Nanobody edits against phosphoribosylglycinamide formyltransferase

The starting nanobody covers a largely helical surface of phosphoribosylglycinamide formyltransferase, together with a neighbouring strand. Aromatic and aliphatic side chains lie there among charged ones, and the binder meets them mainly with CDR2 and CDR3.

Target: MSDPRTLVVLISGSGTNLQALVDAIERGDLHARIALVVSNRKDAYGLIRAQQVGIATAYFPLKPYASTGRSREAYDADLAALIRPYAPDLIVLAGWMHVLSPAFLDAFPRRVINLHPALPGTFPGVEAIHRAFEAFQKGEITHSGCMVHYAIPEVDAGAVIAQREVPFESGDTLESFEARMHAAEHTLIVEAAQRALAVL

Starting binder: EVQLVESGGGLVQPGGSLRLSCTTSTSLSNLLIVGWYRQAPGKQRELVASIFGDIATIYADSMKGRFTISRDNARNTVFLEMNNLTTEDTAVYYCNAFKQIGRFDLPRYWGQGTQVTVSS

Computed backbone of the complex, before any changes:
């Protein structure tokens, strides 16, 4: 049996997609290990999720760079340097709320994947679920979805690995649609990680 | 070339404490990551703790709450304070550093190691 592949996961929040990866590894559905979880937010619950299952964590804030006049590119380069000793086969952006530049991406060519809760070519950037729900309320769309794609400098624009449509239902609130979207995300992130690892 | 010299190892009883020191031949500001690994007999070398610049620390989960890494820039020294030691902490402890010499060039340096033995 081959050695498991190595993942590093970047989060900014609750880490439910991180939890989906952890659960898939424990079930044996994903032949991998998570070597490090990095957060740019100190209070991200995803750090607690990682600690509860014995995964090393790092809090790596942007604020010291801004306060000392260092650039976002300097932050990205240092983030890449923090991660490189772990030699990840794949880096998973799982609710990571910081746009990565070539200073990071060039250190890991074709090894960085991102989950975005919108279909390809729709709702780029922040609050995609909320913006999709507003478009539904205006009658402009009848479904949305989520995707996992390779991260490139253009936000939400890299080659798509996997996607899932998520329909709106009559009587949906933002909360009910978000819940349906997150459930789709949890299955999709595992599928996409499997596909990305298979082509290495 | 970077040289790392560990000290502070020794024999300690279970429940005891030790402080390890790693003195670097260059300013700590020239080193991007400095930290501690350990290797018990028959086991692979594993991370204990590391410091990335003045920004971040990383601890292996098994060390949380018991071990503290810190640095003294004036003395070019990184410390590992180890508390509530058990026999499972018996290992050679190695100082480790990365120096960034290019955008993607991070050569790694090791110290010679210092033995920590936890025994009654």

The effect of each edit is inferred from a predicted complex, so structures and outcomes alike are computed, not measured. Numbering is sequential along each chain and follows no antibody scheme. Edits are always in the binder, and each mutant is built on and compared with the incumbent, the best design so far.

1. Glycine 53 to arginine, with threonine 57 to glutamine, ranks better than the start. In CDR2, Gly53 has no steady contact, whereas Arg53 forms a salt bridge with target Asp78. Position 57 only grazes the target's strand before and after, and binder Leu106 gains packing on target Arg84. The new charge pair is the likeliest contributor, though neither edit is tested alone. Both carry forward.

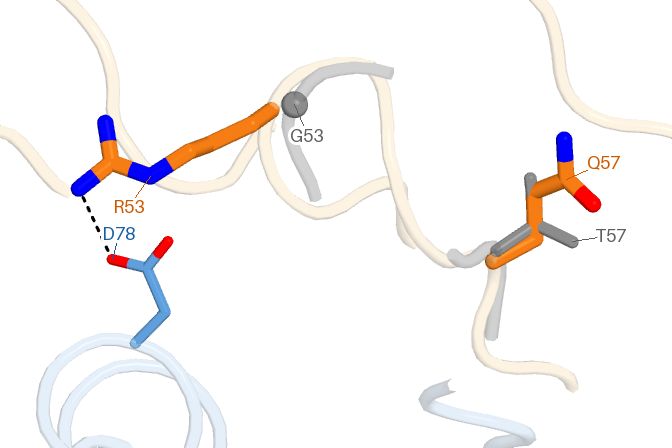
Glycine 53 to arginine and threonine 57 to glutamine near target Asp78, with old side chains gray, new ones orange and target residues blue. In every panel, a dashed line is a polar contact in that particular model; a bond that most other predictions lack is treated as absent in the text.

2. Isoleucine 33 to serine, alanine 56 to leucine and arginine 108 to glutamate are together predicted to be helpful. Ala56 in CDR2 packs only on target Phe60, while the longer Leu56 also reaches Pro61 and Tyr65, plausibly burying more nonpolar surface. Positions 33 (CDR1) and 108 (CDR3) stay at the fringe. The pose shifts: binder Leu32 settles on target Ala77 and Asp78, and framework Tyr37 on Pro85, while binder Ile55, Ile58 and Phe104 each give up some packing. The whole set passes into the incumbent.

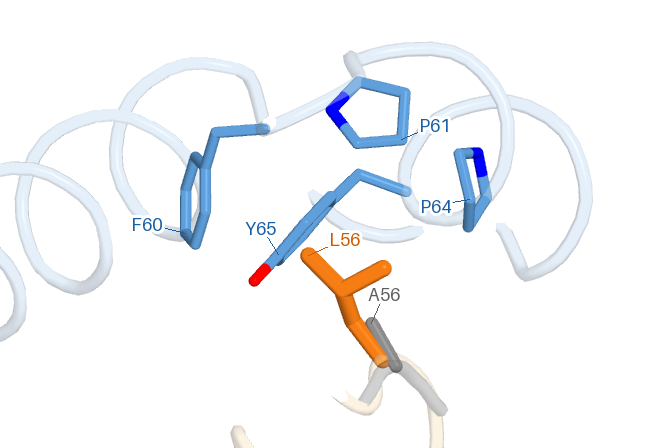
Alanine 56 to leucine by target Phe60, Pro61, Pro64 and Tyr65, with the old binder laid onto the new pose.

3. With glutamine 57 to isoleucine and proline 107 to glutamate, predicted affinity is higher. Neither position holds a steady contact before or after, so any effect is presumably indirect. Binder Arg103 gains a salt bridge with target Glu73, Arg53 packs on target Ala74, and Ile55 trades target Thr68 for Pro64. Binder Leu56 loses target Tyr65, and a close approach of like charges, binder Lys64 and target Lys42, disappears. This mutant becomes the incumbent.

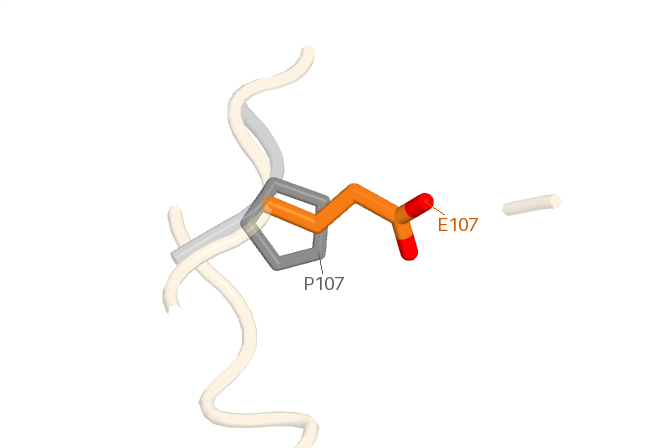
Proline 107 to glutamate, with no target residue close enough to draw.

4. Phenylalanine 52 to valine, phenylalanine 98 to aspartate and glutamate 107 to glutamine rank far worse. In the incumbent, Phe52 in CDR2 lies against target Phe60, Asp78, Ala81 and Leu82, and Phe98 in CDR3 against Ala81, Arg84 and Pro85; position 107 has no steady partner. The mutant cannot be placed reliably. Losing both rings from a mostly nonpolar patch is a plausible cause, and the edits are dropped.

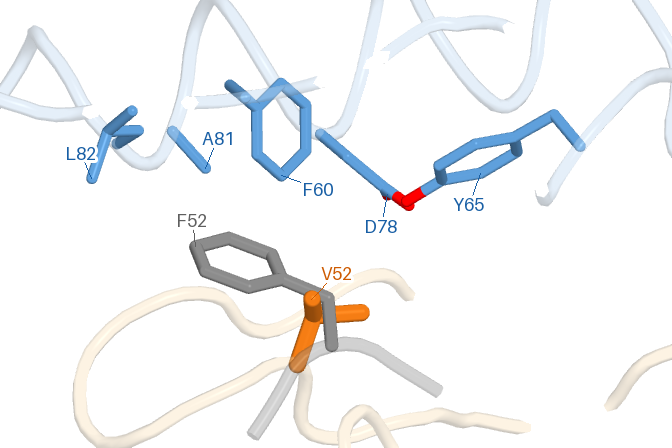
Phenylalanine 52 to valine among target Phe60, Tyr65, Asp78, Ala81 and Leu82.

5. Leucine 32 to valine plus phenylalanine 98 to tyrosine gives a much lower predicted affinity. Leu32 rests on target Ala77 and Asp78, but the shorter valine merely brushes Ala81. Tyr98 keeps target Pro85 and loses Ala81 and Arg84, perhaps because its hydroxyl is hard to accommodate. Binder Arg53 also leaves target Ala74. Either edit could be responsible, and neither is kept.

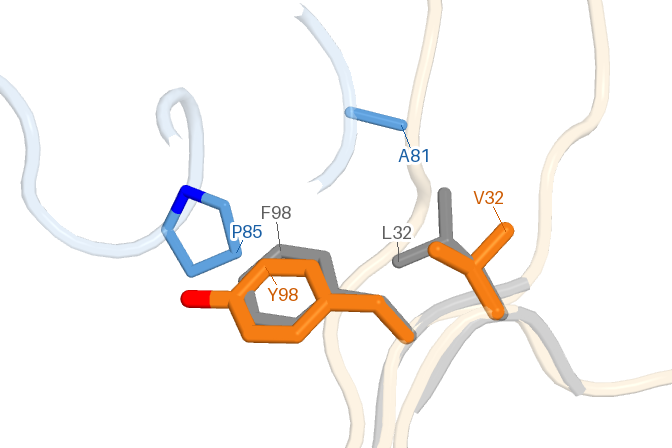
Phenylalanine 98 to tyrosine and leucine 32 to valine near target Ala81 and Pro85, with the old binder laid onto the new pose.

6. Phenylalanine 52 to tyrosine, paired with phenylalanine 104 to lysine, is predicted to be harmless but no improvement. Tyr52 preserves the phenylalanine's packing, suggesting room for a hydroxyl here. In CDR3, Lys104 exchanges packing on target Pro102 and Ala103 for a salt bridge with Asp106, and binder Leu106 picks up target Ala80. The incumbent stays.

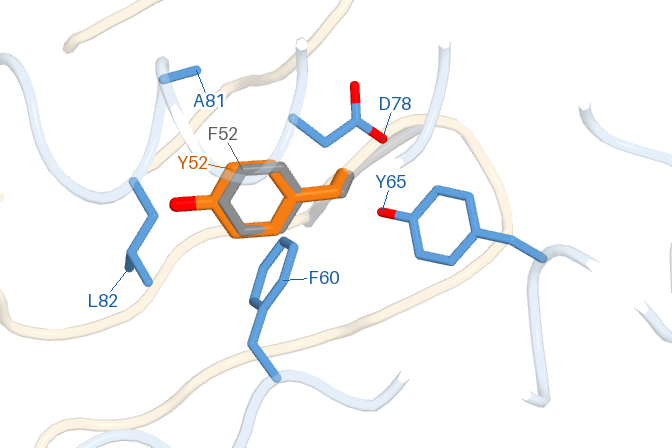
Phenylalanine 52 to tyrosine among target Phe60, Tyr65, Asp78, Ala81 and Leu82.

7. The mutant carrying leucine 56 to valine and phenylalanine 98 to tyrosine ranks worse. Leu56 covers target Phe60 and Pro61; Val56 sits instead on Ala58, Phe60 and Leu82 in a shifted pose. Tyr98 again holds only Pro85. Binder Ile55 and Ile58 find new packing, but Leu32 leaves target Ala77 and Asp78, and Tyr37 loses its hydrogen bond to the backbone of target Leu82. The new contacts apparently do not compensate, and the mutant is set aside.

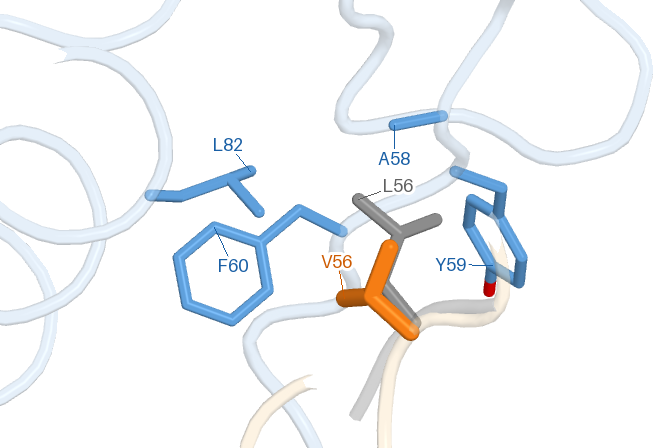
Leucine 56 to valine by target Ala58, Tyr59, Phe60 and Leu82, with the old binder laid onto the new pose.

8. Phenylalanine 52 to histidine and phenylalanine 104 to isoleucine are predicted to be very harmful together. His52 retains target Phe60, Asp78 and Leu82 but loses Ala81, and Ile104 trades target Pro102 for Asp106. Binder Leu56 regains target Tyr65, while Arg103 loses its salt bridge with target Glu73. These modest changes do not fully explain so large a drop, though a smaller, more polar ring may suit the site at 52 poorly. Both edits are discarded.

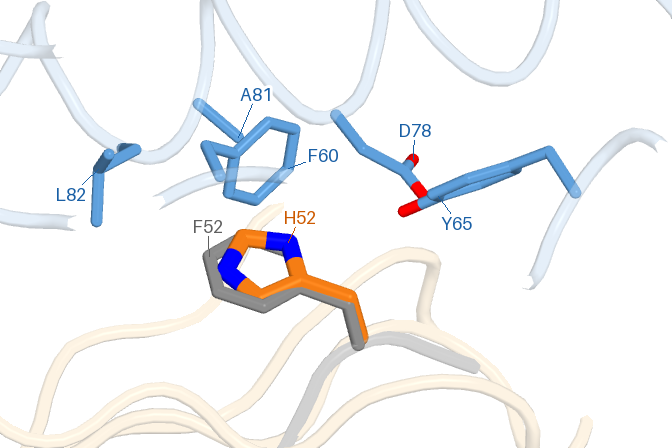
Phenylalanine 52 to histidine among target Phe60, Tyr65, Asp78, Ala81 and Leu82.

9. After isoleucine 55 to valine and leucine 56 to valine, predicted affinity is far lower. Ile55 packs on target Pro64, Tyr65 and Arg70, whereas Val55 reaches only Phe60. Val56 again exchanges Pro61 for Ala58. The pose moves, and binder Leu32 and Tyr37 lose the same contacts as in mutant 7. Shorter side chains seem unable to hold CDR2 in its place, and the incumbent stands.

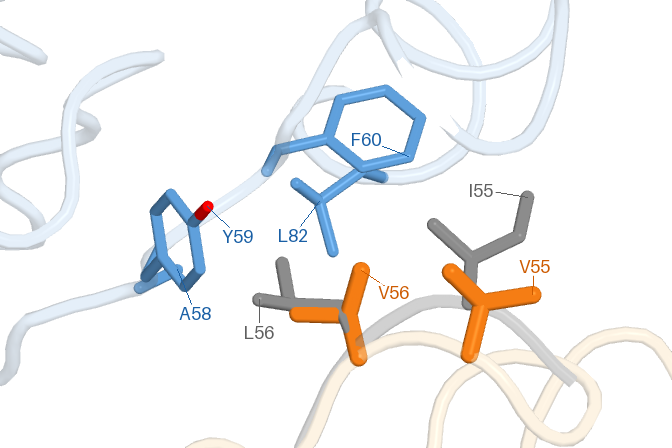
Isoleucine 55 and leucine 56 to valine near target Ala58, Tyr59, Phe60 and Leu82, with the old binder laid onto the new pose.

10. Combining phenylalanine 52 to histidine, phenylalanine 98 to proline and phenylalanine 104 to tryptophan ranks far worse. All three original rings pack on the target, and the mutant has no dependable pose from which to read contacts. Proline may also distort CDR3, but the causes cannot be separated. Nothing carries forward.

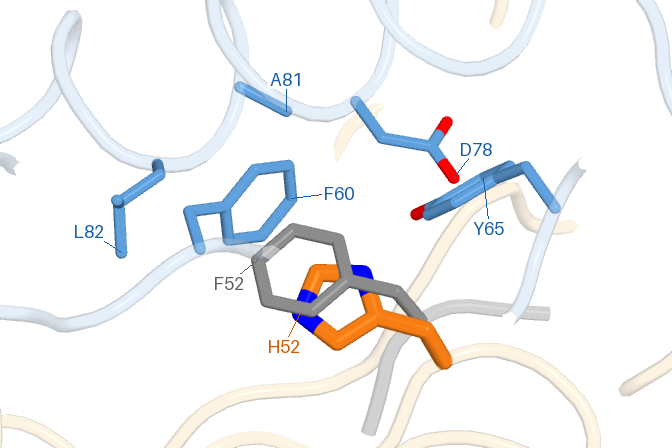
Phenylalanine 52 to histidine by target Phe60, Tyr65, Asp78, Ala81 and Leu82, with the mutant laid onto the incumbent's pose.

11. Arginine 53 to glutamine, with phenylalanine 104 to tyrosine, leaves the ranking about level. Arg53 pairs with target Asp78 but also lies near the positive Arg70. Gln53 gives up that salt bridge and hydrogen-bonds to Arg70, so a lost attraction may be offset by relieved repulsion. Tyr104 keeps target Pro102 and Ala103, adds Asp106 and hydrogen-bonds to Glu73, which could also compensate. Binder Phe52 loses target Ala81, so that contact looks dispensable. The incumbent is retained.

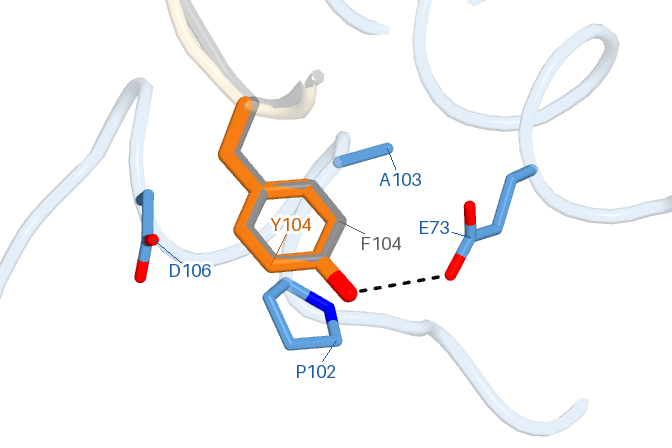
Phenylalanine 104 to tyrosine among target Glu73, Pro102, Ala103 and Asp106.

12. For phenylalanine 52 to leucine and glutamine 100 to threonine, predicted affinity falls steeply. No trustworthy pose emerges. Gln100 in CDR3 only skims target Ala77, so suspicion falls on the well-packed position 52, where hydrophobicity without a flat ring may be insufficient. The pair is dropped.

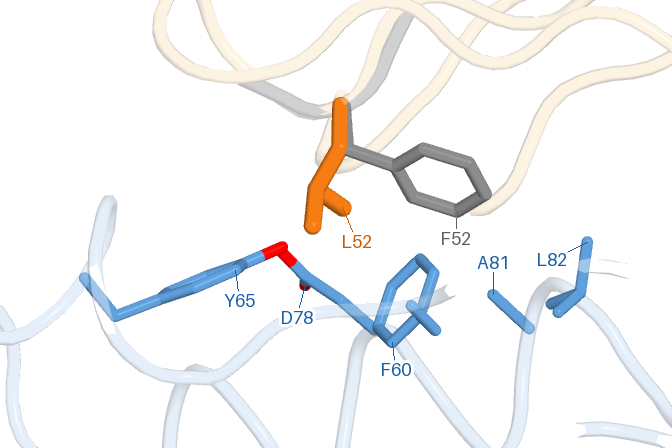
Phenylalanine 52 to leucine by target Phe60, Tyr65, Asp78, Ala81 and Leu82, with the mutant laid onto the incumbent's pose.

13. Isoleucine 55 to glutamine alongside leucine 56 to valine ranks much worse. The binder's placement becomes too uncertain to describe. One side chain turns polar and the other shortens, which probably undermines the packing on target Pro61, Pro64 and Tyr65. Neither edit is adopted.

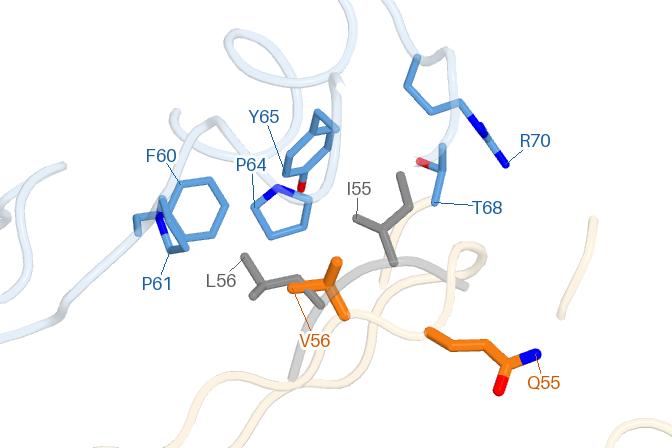
Isoleucine 55 to glutamine and leucine 56 to valine by target Phe60, Pro61, Pro64, Tyr65, Thr68 and Arg70, with the mutant laid onto the incumbent's pose.

14. Aspartate 54 to tyrosine and asparagine 96 to valine are predicted to do great harm. Asp54 in CDR2 forms a salt bridge with target Arg70, and Asn96 in CDR3 lightly touches Pro85; neither replacement has a steady contact. The pose shifts, again costing binder Leu32 its usual packing and Tyr37 its hydrogen bond. The salt bridge may help fix the loop, though the edit at 96 could also matter. The incumbent is unchanged.

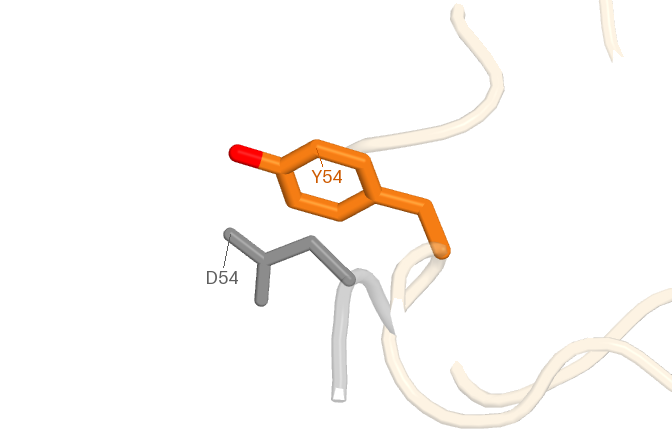
Aspartate 54 to tyrosine, with the old binder laid onto the new pose and no target residue close enough to draw.

15. With leucine 56 to tyrosine and phenylalanine 98 to tyrosine, the mutant ranks far worse. It yields no reliable complex. Tyrosine may be too bulky where Leu56 meets target Phe60 and Pro61, but Tyr98 also appears in two earlier poor mutants, so the blame is unresolved. Both edits are discarded.

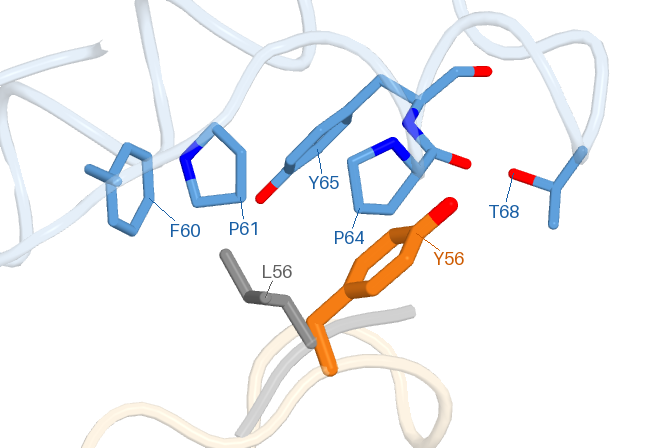
Leucine 56 to tyrosine by target Phe60, Pro61, Pro64, Tyr65 and Thr68, with the mutant laid onto the incumbent's pose.

The best design overall is mutant 3, which ranks far better than the start and has a confidently predicted interface. Its changes from the start are Ser33, Arg53, Leu56, Ile57, Glu107 and Glu108.

Final binder: EVQLVESGGGLVQPGGSLRLSCTTSTSLSNLLSVGWYRQAPGKQRELVASIFRDILIIYADSMKGRFTISRDNARNTVFLEMNNLTTEDTAVYYCNAFKQIGRFDLEEYWGQGTQVTVSS

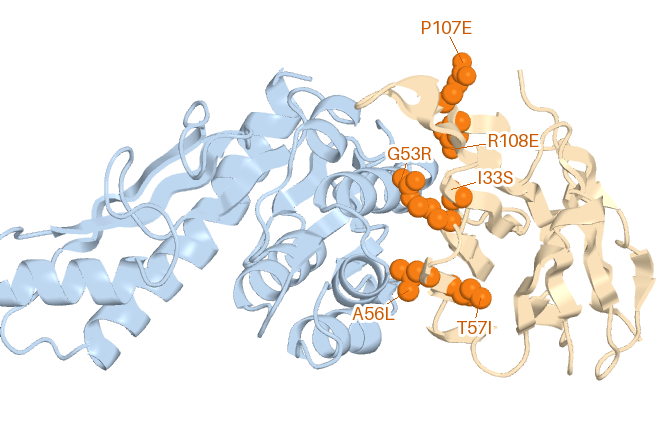
The whole final complex, with the target pale blue, the binder pale orange and side chains that differ from the start as orange spheres.

Since every mutant combines edits, the preferences of single positions remain inferences. The predictions favor a six-membered aromatic ring, phenylalanine or tyrosine, at binder position 52, against target Phe60, Asp78, Ala81 and Leu82. They favor phenylalanine at 98 over target Ala81, Arg84 and Pro85, and full-length aliphatic side chains nearby: Ile55 on target Pro64 and Tyr65, Leu56 on Phe60 and Pro61, and Leu32 on Ala77 and Asp78. The framework also takes part, with binder Tyr37 and Arg45 hydrogen-bonding to the backbone of target Leu82 and Pro85.

Around this core, the predictions favor complementary polar groups, notably binder Asp54 facing target Arg70 and binder Arg103 facing target Glu73. Position 53 appears to accept arginine or glutamine, and 104 phenylalanine, tyrosine or lysine. The changes to avoid, on this computed evidence, are valine, leucine or histidine at 52, replacing Phe98 even with tyrosine, shortening 32, 55 or 56, a polar residue at 55, tyrosine at 56, and loss of the negative charge at 54.